# Mutating a Helical Minibinder Against RsfS

The target is the ribosomal silencing factor RsfS.

Target sequence: MQNEELVQLAVAALEDMKAKDITVIDVRGKTSVTDFMVIASGTSSRHVKSLADNVLEKVKEQGVRPIGSEGLDSGEWALLDLGDVVVHAMQVATRQFYDLERLWQGAEQSRAQHGGTQGYEPPDFDKE

Starting binder sequence: PRRRRRRELRELRREYRKAMRGAFEARRALREAGYSDEAIKDIIFDMLQEVVEEFEEAFLAVEQ

In silico complex, binder last:
Amino acid sequence: MQNEELVQLAVAALEDMKAKDITVIDVRGKTSVTDFMVIASGTSSRHVKSLADNVLEKVKEQGVRPIGSEGLDSGEWALLDLGDVVVHAMQVATRQFYDLERLWQGAEQSRAQHGGTQGYEPPDFDKE
Amino acid sequence: PRRRRRRELRELRREYRKAMRGAFEARRALREAGYSDEAIKDIIFDMLQEVVEEFEEAFLAVEQ
């Protein structure tokens, strides 16, 4: 399966379980671990676990074998390694706290000048 | 040869996932130890950044 199709499959599985704030990050050129990262939020540990479980189920139905997973039993932060795509399903507060998107955007060179961050400065819109 | 490289990559990916989880677990321990959320945020970000940088070098070395 091409990595674009795998991204769309993961996103659809997350949408099917009503994930919040699904973000796709192209990390080619940023890391050798994977090509794309898909980050989504859940509202509870049960919700995060169901997001992760549905992604795993849907990719397996299409013949994709997940490489590994972490954090499914706690449901605070589930990491799914699908090879060319890594999925992070996180509770809302955990995702906001870590701001994982900054890690892949070269946050170290941009951190000092924005009022805390450039990537999320206008929280004037409601993402739900 | 090829099977050896695949095994090395699989092991490296497993170690990467374990290190990422370890940084995540540190948040809970620091919170229980009474650190402020501001201090924990900075500590965890630095840990995650080091994991990414360390494993990026390791992944590139395997690629040759």

All structures and outcomes here come from a computational model, not from measurement, and may not reflect real binding.

## 1. R17K, F24L and L48N

In the binder's first helix, Arg17 lies against target Glu70 and Leu79 and forms a salt bridge with Asp81, while Phe24 contacts target Trp77 and Tyr98. In the second helix, Leu48 meets target Leu103.

This variant looks like a worse predicted binder than the starting design, which remains the current lead. The model cannot place it reliably. Lysine lacks arginine's broad hydrogen-bonding group, and asparagine is a polar partner for a leucine, but no mutation can be blamed individually.

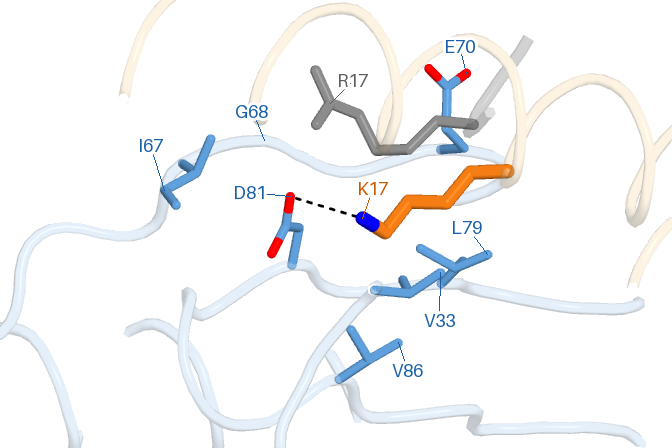
R17K near target Glu70, Leu79 and Asp81, with the old side chain gray, the new one orange and target residues blue. The close-ups each come from a single predicted structure, whose polar contacts are dashed; the text follows the consensus of the predictions, so the two can differ.

## 2. R27H

Binder Arg27, in the first helix, pairs with target Glu76 and rests against Phe97 and Tyr98.

With R27H, predicted binding is on par with the current lead, and arginine stays. Histidine loses the salt bridge but keeps the Phe97 contact and hydrogen-bonds to Tyr98, possibly an even trade.

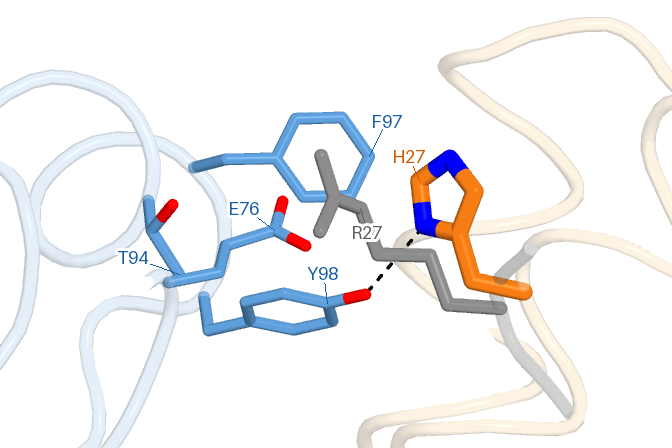
R27H with target Glu76, Phe97 and Tyr98.

## 3. R13E, I40L, F45Y and Q49L

Binder Arg13, in the first helix, forms a salt bridge with target Asp81 and hydrogen-bonds to the backbone of Val33 and Gly83. On the second helix, Ile40 contacts target Phe97, Phe45 contacts Arg102 and Leu103, and Gln49 grazes Leu103.

When these mutations are introduced, the predicted complex is weaker, and they are dropped. No dependable pose emerges. Repulsion between the new Glu13 and target Asp81 is plausible, although the other mutations may contribute.

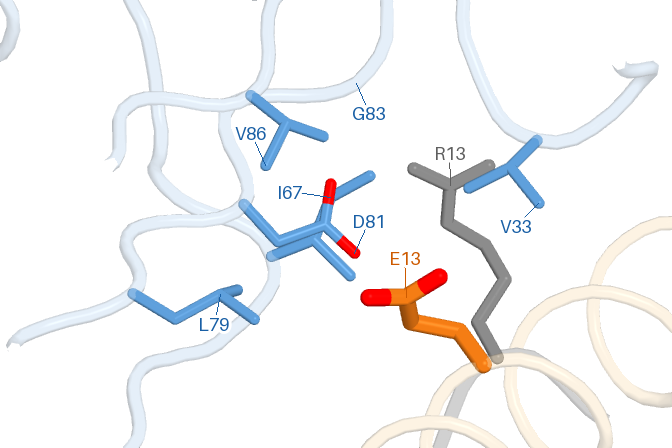
R13E laid onto the earlier design's pose, near target Val33, Asp81 and Gly83.

## 4. R21M

Binder Arg21, in the first helix, forms salt bridges with target Glu70 and Asp73.

The R21M variant looks like a better binder in the model and becomes the current lead. Methionine lies against target Glu70, Gly71 and Trp77. Fitting a flexible nonpolar chain against the tryptophan ring is probably worth more than the lost charge pairs, which water can weaken at a protein surface.

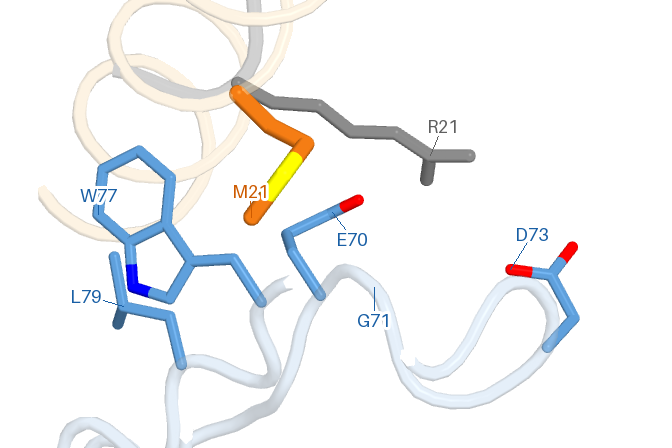
R21M among target Glu70, Gly71, Asp73 and Trp77.

## 5. L60R

Binder Leu60, near the end of the second helix, only brushes Ser32 in a target loop.

The expected result is affinity on par with the current lead, so leucine is kept. Arginine makes equally little contact, suggesting a position too peripheral for charge to matter.

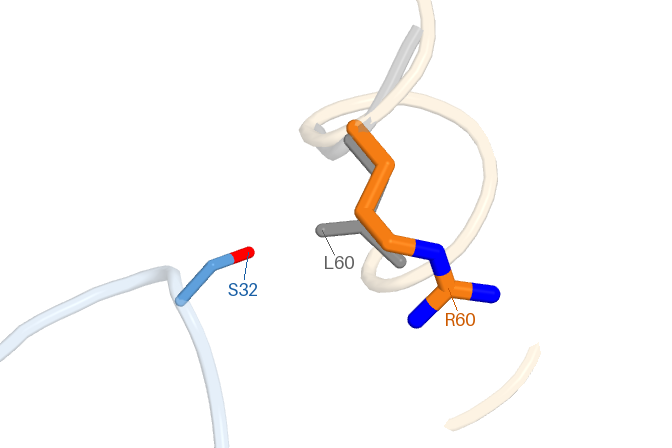
L60R beside target Ser32.

## 6. Y16V, K18Y and F45W

In the binder's first helix, Tyr16 covers target Val33 and Lys18 pairs with Glu70. In the second helix, binder Phe45 rests on target Arg102 and Leu103.

With these mutations, the complex is predicted to be far weaker, and the current lead stands. The variant's geometry is uncertain. Valine may be too short, tyrosine gives up a salt bridge, and tryptophan may be too bulky, but their effects cannot be separated.

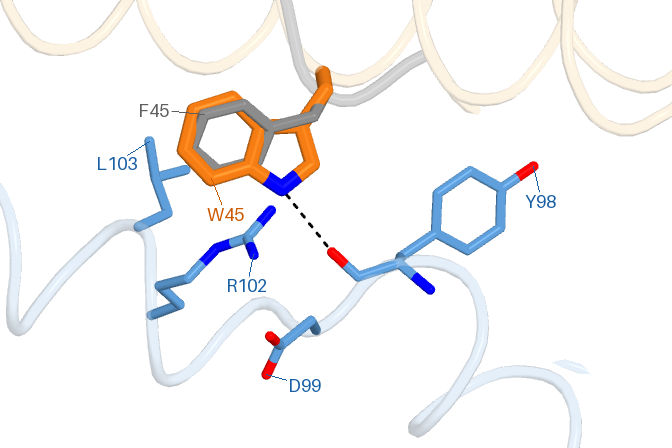
F45W near target Tyr98, Arg102 and Leu103.

## 7. L60F

Binder Leu60, with its marginal contact to target Ser32, now becomes aromatic.

The L60F variant is predicted to bind neither better nor worse than the current lead and is set aside. Phenylalanine finds no consistent partner. As with arginine, the side chain seems to have little target surface within reach.

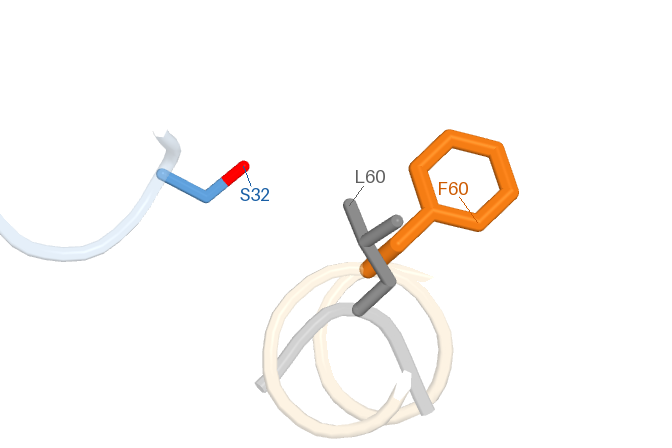
L60F with target Ser32.

## 8. R13Y

Binder Arg13 contacts target Ile67, alongside its salt bridge to Asp81 and its hydrogen bonds to the Val33 and Gly83 backbone.

This mutation gives a binder that is expected to be far looser than the current lead, so arginine stays. The model finds no convincing placement. Because it acts alone, R13Y isolates the importance of position 13. Arginine's guanidinium group can serve a carboxylate and backbone carbonyls at once, which probably explains why neither tyrosine nor the earlier glutamate suits the site.

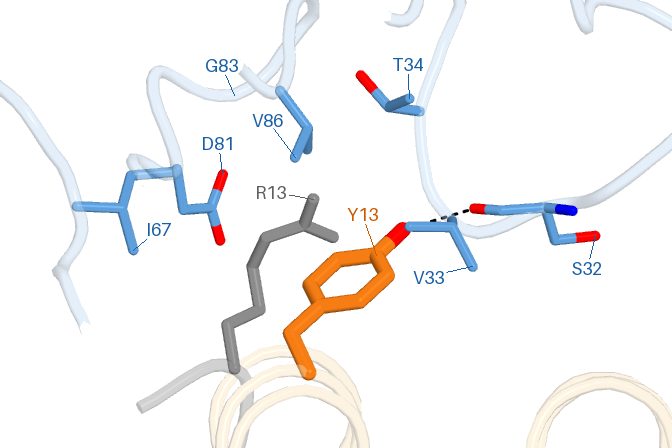
R13Y near target Val33, Ile67, Asp81 and Gly83.

## 9. R13V, D37R, L48M and E56R

This variant replaces Arg13, the partner of target Asp81, together with residues along the binder's second helix. Asp37 touches target Phe97, Leu48 contacts Trp77 and Leu103, and Glu56 hydrogen-bonds to Thr31 and Ser32.

When all four are introduced, the modelled complex is far weaker, and none is retained. The pose is again unresolved. Losing Arg13 may be explanation enough, so little can be inferred about the other mutations.

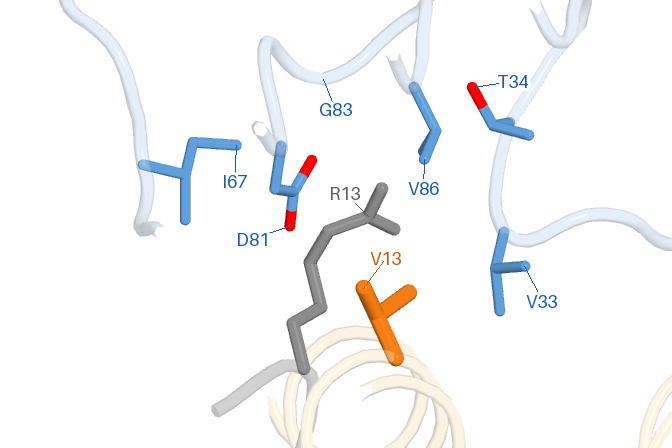
R13V near target Val33, Asp81 and Gly83.

## 10. F24E, K41R, E56D and L60R

Binder Phe24 contacts target Glu76, Trp77, Thr94 and Tyr98, and Lys41 rests on Phe97. Binder Glu56 hydrogen-bonds to target Thr31 and Ser32, while Leu60 skims Ser32.

The combined variant looks like a better predicted binder and becomes the current lead. Arg41 keeps the Phe97 contact, hydrogen-bonds to that residue's backbone and pairs with target Asp99. Asp56 retains hydrogen bonds to Ser32, Glu24 still contacts Trp77 and Tyr98, and Arg60 remains peripheral. Elsewhere, binder Ala23 gains contact with target Tyr98, while Arg27 loses its salt bridge to Glu76.

The new polar bonds of Arg41 may outweigh the like charges close by, Glu24 near target Glu76 and Arg41 near target Arg102. Credit nevertheless belongs to the set.

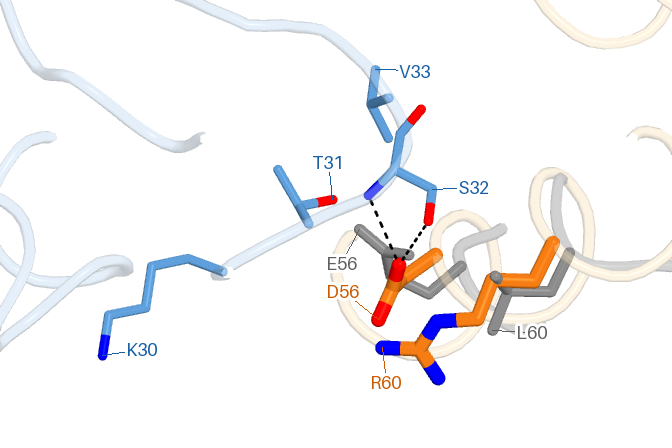
E56D and L60R beside target Thr31, Ser32 and Val33.

## 11. R17Y

Binder Arg17 lies across target Gly68, Glu70 and Leu79 and forms a salt bridge with Asp81.

For R17Y, the predicted outcome is looser binding than the current lead, and arginine is kept. Tyrosine contacts target Leu79, Asp81 and Val86 but cannot supply a positive charge. Ring packing appears to be a poor substitute for arginine's reach and bonding on this acidic patch.

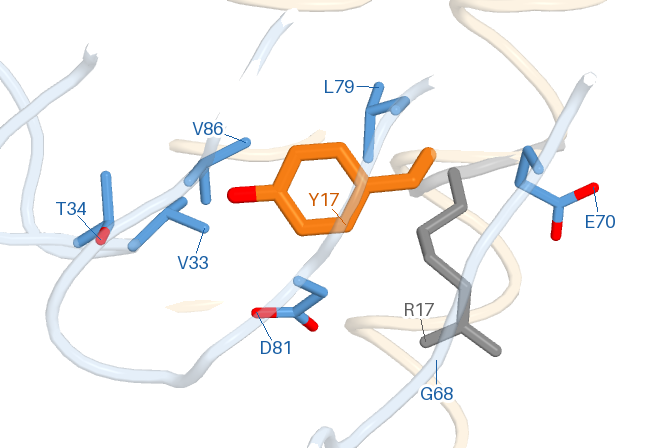
R17Y over target Glu70, Leu79, Asp81 and Val86.

## 12. D37E, I40T and F55Y

Along the binder's second helix, Asp37 now only grazes target Phe97, Ile40 rests against it, and Phe55 has slight contact with target Val33.

With these mutations, the predicted complex is tighter, and the variant becomes the current lead. The longer Glu37 reaches Phe97, Thr40 preserves its contact, and binder Ile44 joins them. Tyr55 stays marginal. A closer fit around the Phe97 ring may explain the gain, though no mutation is tested alone.

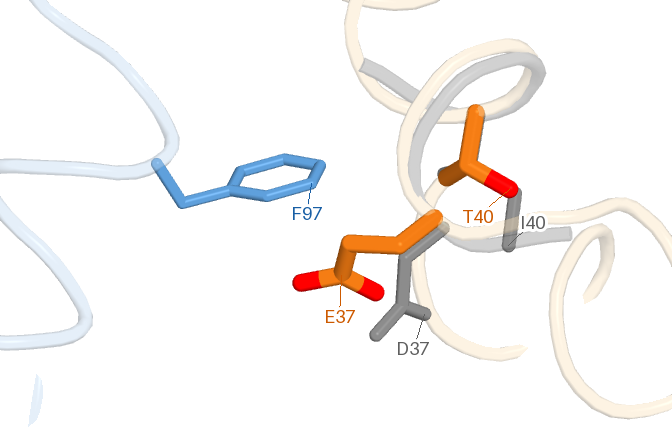
I40T and D37E around target Phe97.

## 13. R17H, E24Y and R41D

Binder Arg17 pairs with target Asp81, Glu24 contacts Trp77 near Glu76, and Arg41 bonds to Asp99 and the Phe97 backbone.

The variant looks like a worse binder in the model, so the current lead is unchanged. His17 makes a hydrogen bond to Asp81 in place of the salt bridge, Tyr24 contacts target Trp77, Tyr98 and Leu100, and Asp41 pairs with target Arg102. The binder shifts, and its Glu37 and Thr40 leave Phe97. Relieving the like-charge pairs apparently does not make up for these losses.

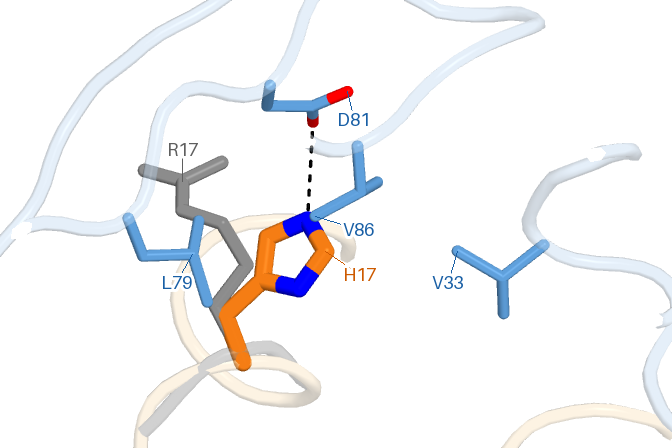
R17H near target Leu79, Asp81 and Val86, with the old binder laid onto the new pose.

## 14. K18R

Binder Lys18 forms a salt bridge from the first helix to target Glu70.

With K18R, the computed affinity is on par with the current lead, and lysine stays. Arginine makes the same bridge, so either positive side chain seems adequate. Binder Glu37 loses contact with target Phe97 at no evident cost.

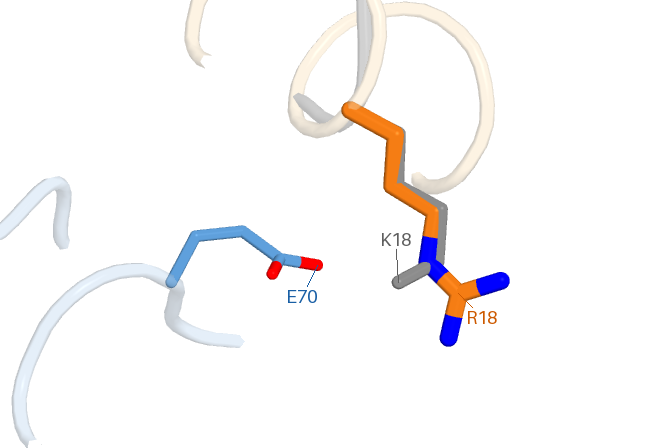
K18R with target Glu70.

## 15. E63L

Binder Glu63, at the tip of the second helix, has only a glancing contact with target Ser32.

When E63L is introduced, the complex is predicted to be tighter, and this variant becomes the current lead. Leucine hardly touches Ser32 either, so the contacts do not explain the gain.

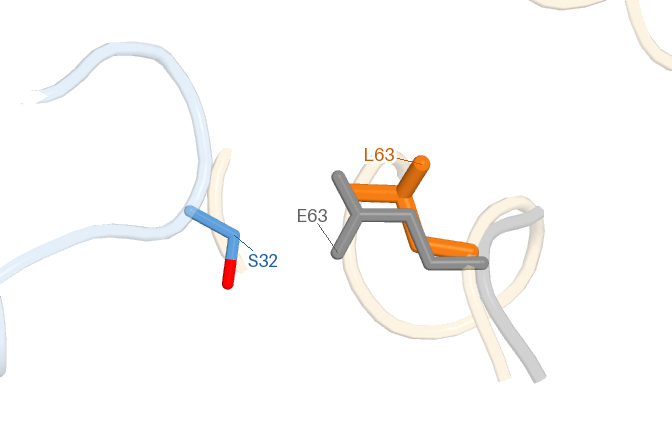
E63L near target Ser32.

## 16. A39E

Binder Ala39, early in the second helix, makes no consistent contact with the target.

The A39E variant looks neither better nor worse in predicted binding, and alanine is retained. Glutamate also stays clear of the interface, which probably explains the tolerance, although binder Arg41 loses a hydrogen bond to the backbone of target Gln96.

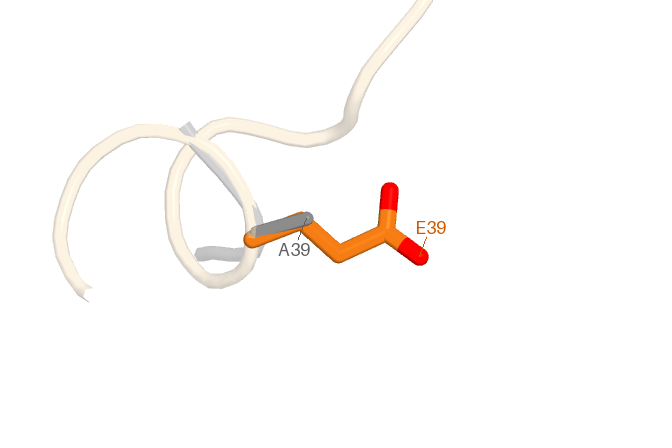
A39E, with no target residue close enough to be drawn.

## 17. R2S, R28E and F59K

Binder Arg2, in the opening loop, and Arg28, in the first helix, have no steady partners on the target. Phe59, in the second helix, lies against target Ser32 and Val33.

This combination is predicted to bind more tightly and becomes the current lead. Ser2 and Glu28 remain off the interface, while Lys59 hydrogen-bonds to the Ser32 backbone. Binder Tyr55 settles against Ser32 and Val33, and Asp56 gains a hydrogen bond to target Thr31. A better polar match to this loop is plausible, but the distant mutations could also contribute.

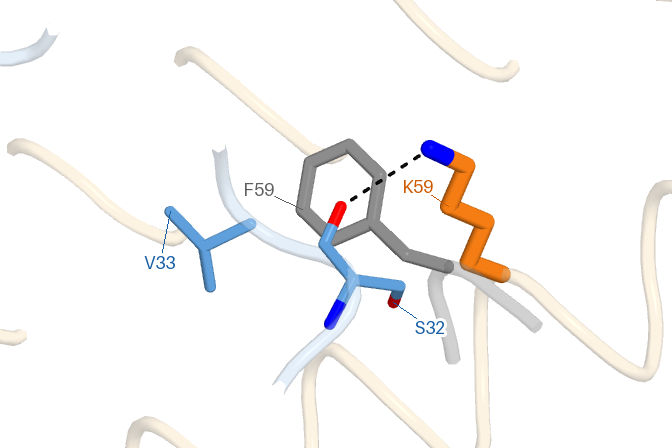
F59K beside target Ser32 and Val33.

## 18. L48V

Binder Leu48, midway along the second helix, rests against target Leu103.

When L48V is introduced, the modelled complex is weaker, so leucine stays. Valine still touches Leu103, and binder Met20 gains contact with target Trp77, so the contacts alone do not explain the loss. The shorter, beta-branched valine may fill the space less well and is less suited to a helix.

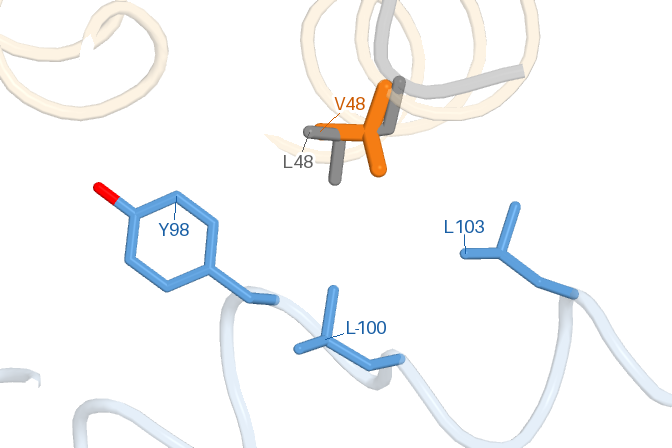
L48V near target Tyr98, Leu100 and Leu103.

## What the predictions favor for RsfS

The best design is variant 17, which has a confidently modelled interface and is predicted to bind far better than the starting design. It carries R2S, R21M, F24E, R28E, D37E, I40T, K41R, F55Y, E56D, F59K, L60R and E63L.

Final binder sequence: PSRRRRRELRELRREYRKAMMGAEEAREALREAGYSEEATRDIIFDMLQEVVEEYDEAKRAVLQ

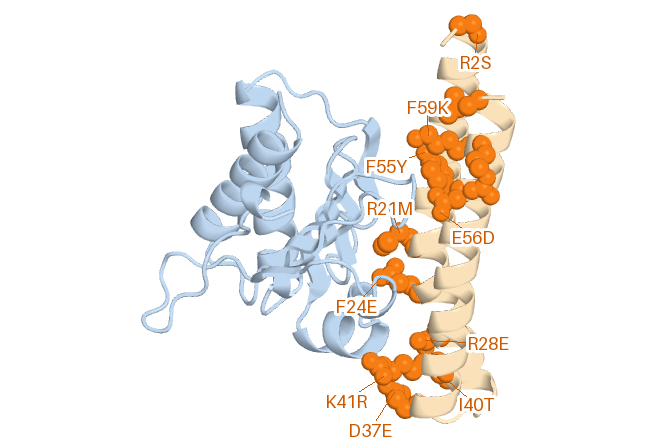
The final complex, with the target pale blue, the binder pale orange and side chains that differ from the start as orange spheres.

The predictions favor arginine at binder positions 13 and 17, both paired with Asp81 on the target's sheet. Nearby, target Glu70 accepts either lysine or arginine at position 18. Positive charge is not preferred everywhere, however: methionine at 21, against target Trp77, does better than arginine.

The target's helical patch calls mainly for close packing. Binder Arg27, Thr40 and Arg41 surround Phe97, with Arg41 also bonding to Asp99. Binder Ala23 and Ile44 meet Tyr98, Phe45 and Leu48 cover Leu103, and Val52 meets the adjoining Trp104. At the target's Thr31 to Val33 loop, the favored design combines hydrogen bonds from Asp56 and Lys59 with aromatic packing from Tyr16 and Tyr55, although these preferences rest on grouped mutations.

Binder positions 39 and 60 tolerate the substitutions tried, while leucine at 63 helps for reasons the contacts do not reveal. Above all, the predictions argue against replacing Arg13, and also against replacing Arg17 or shortening Leu48 to valine.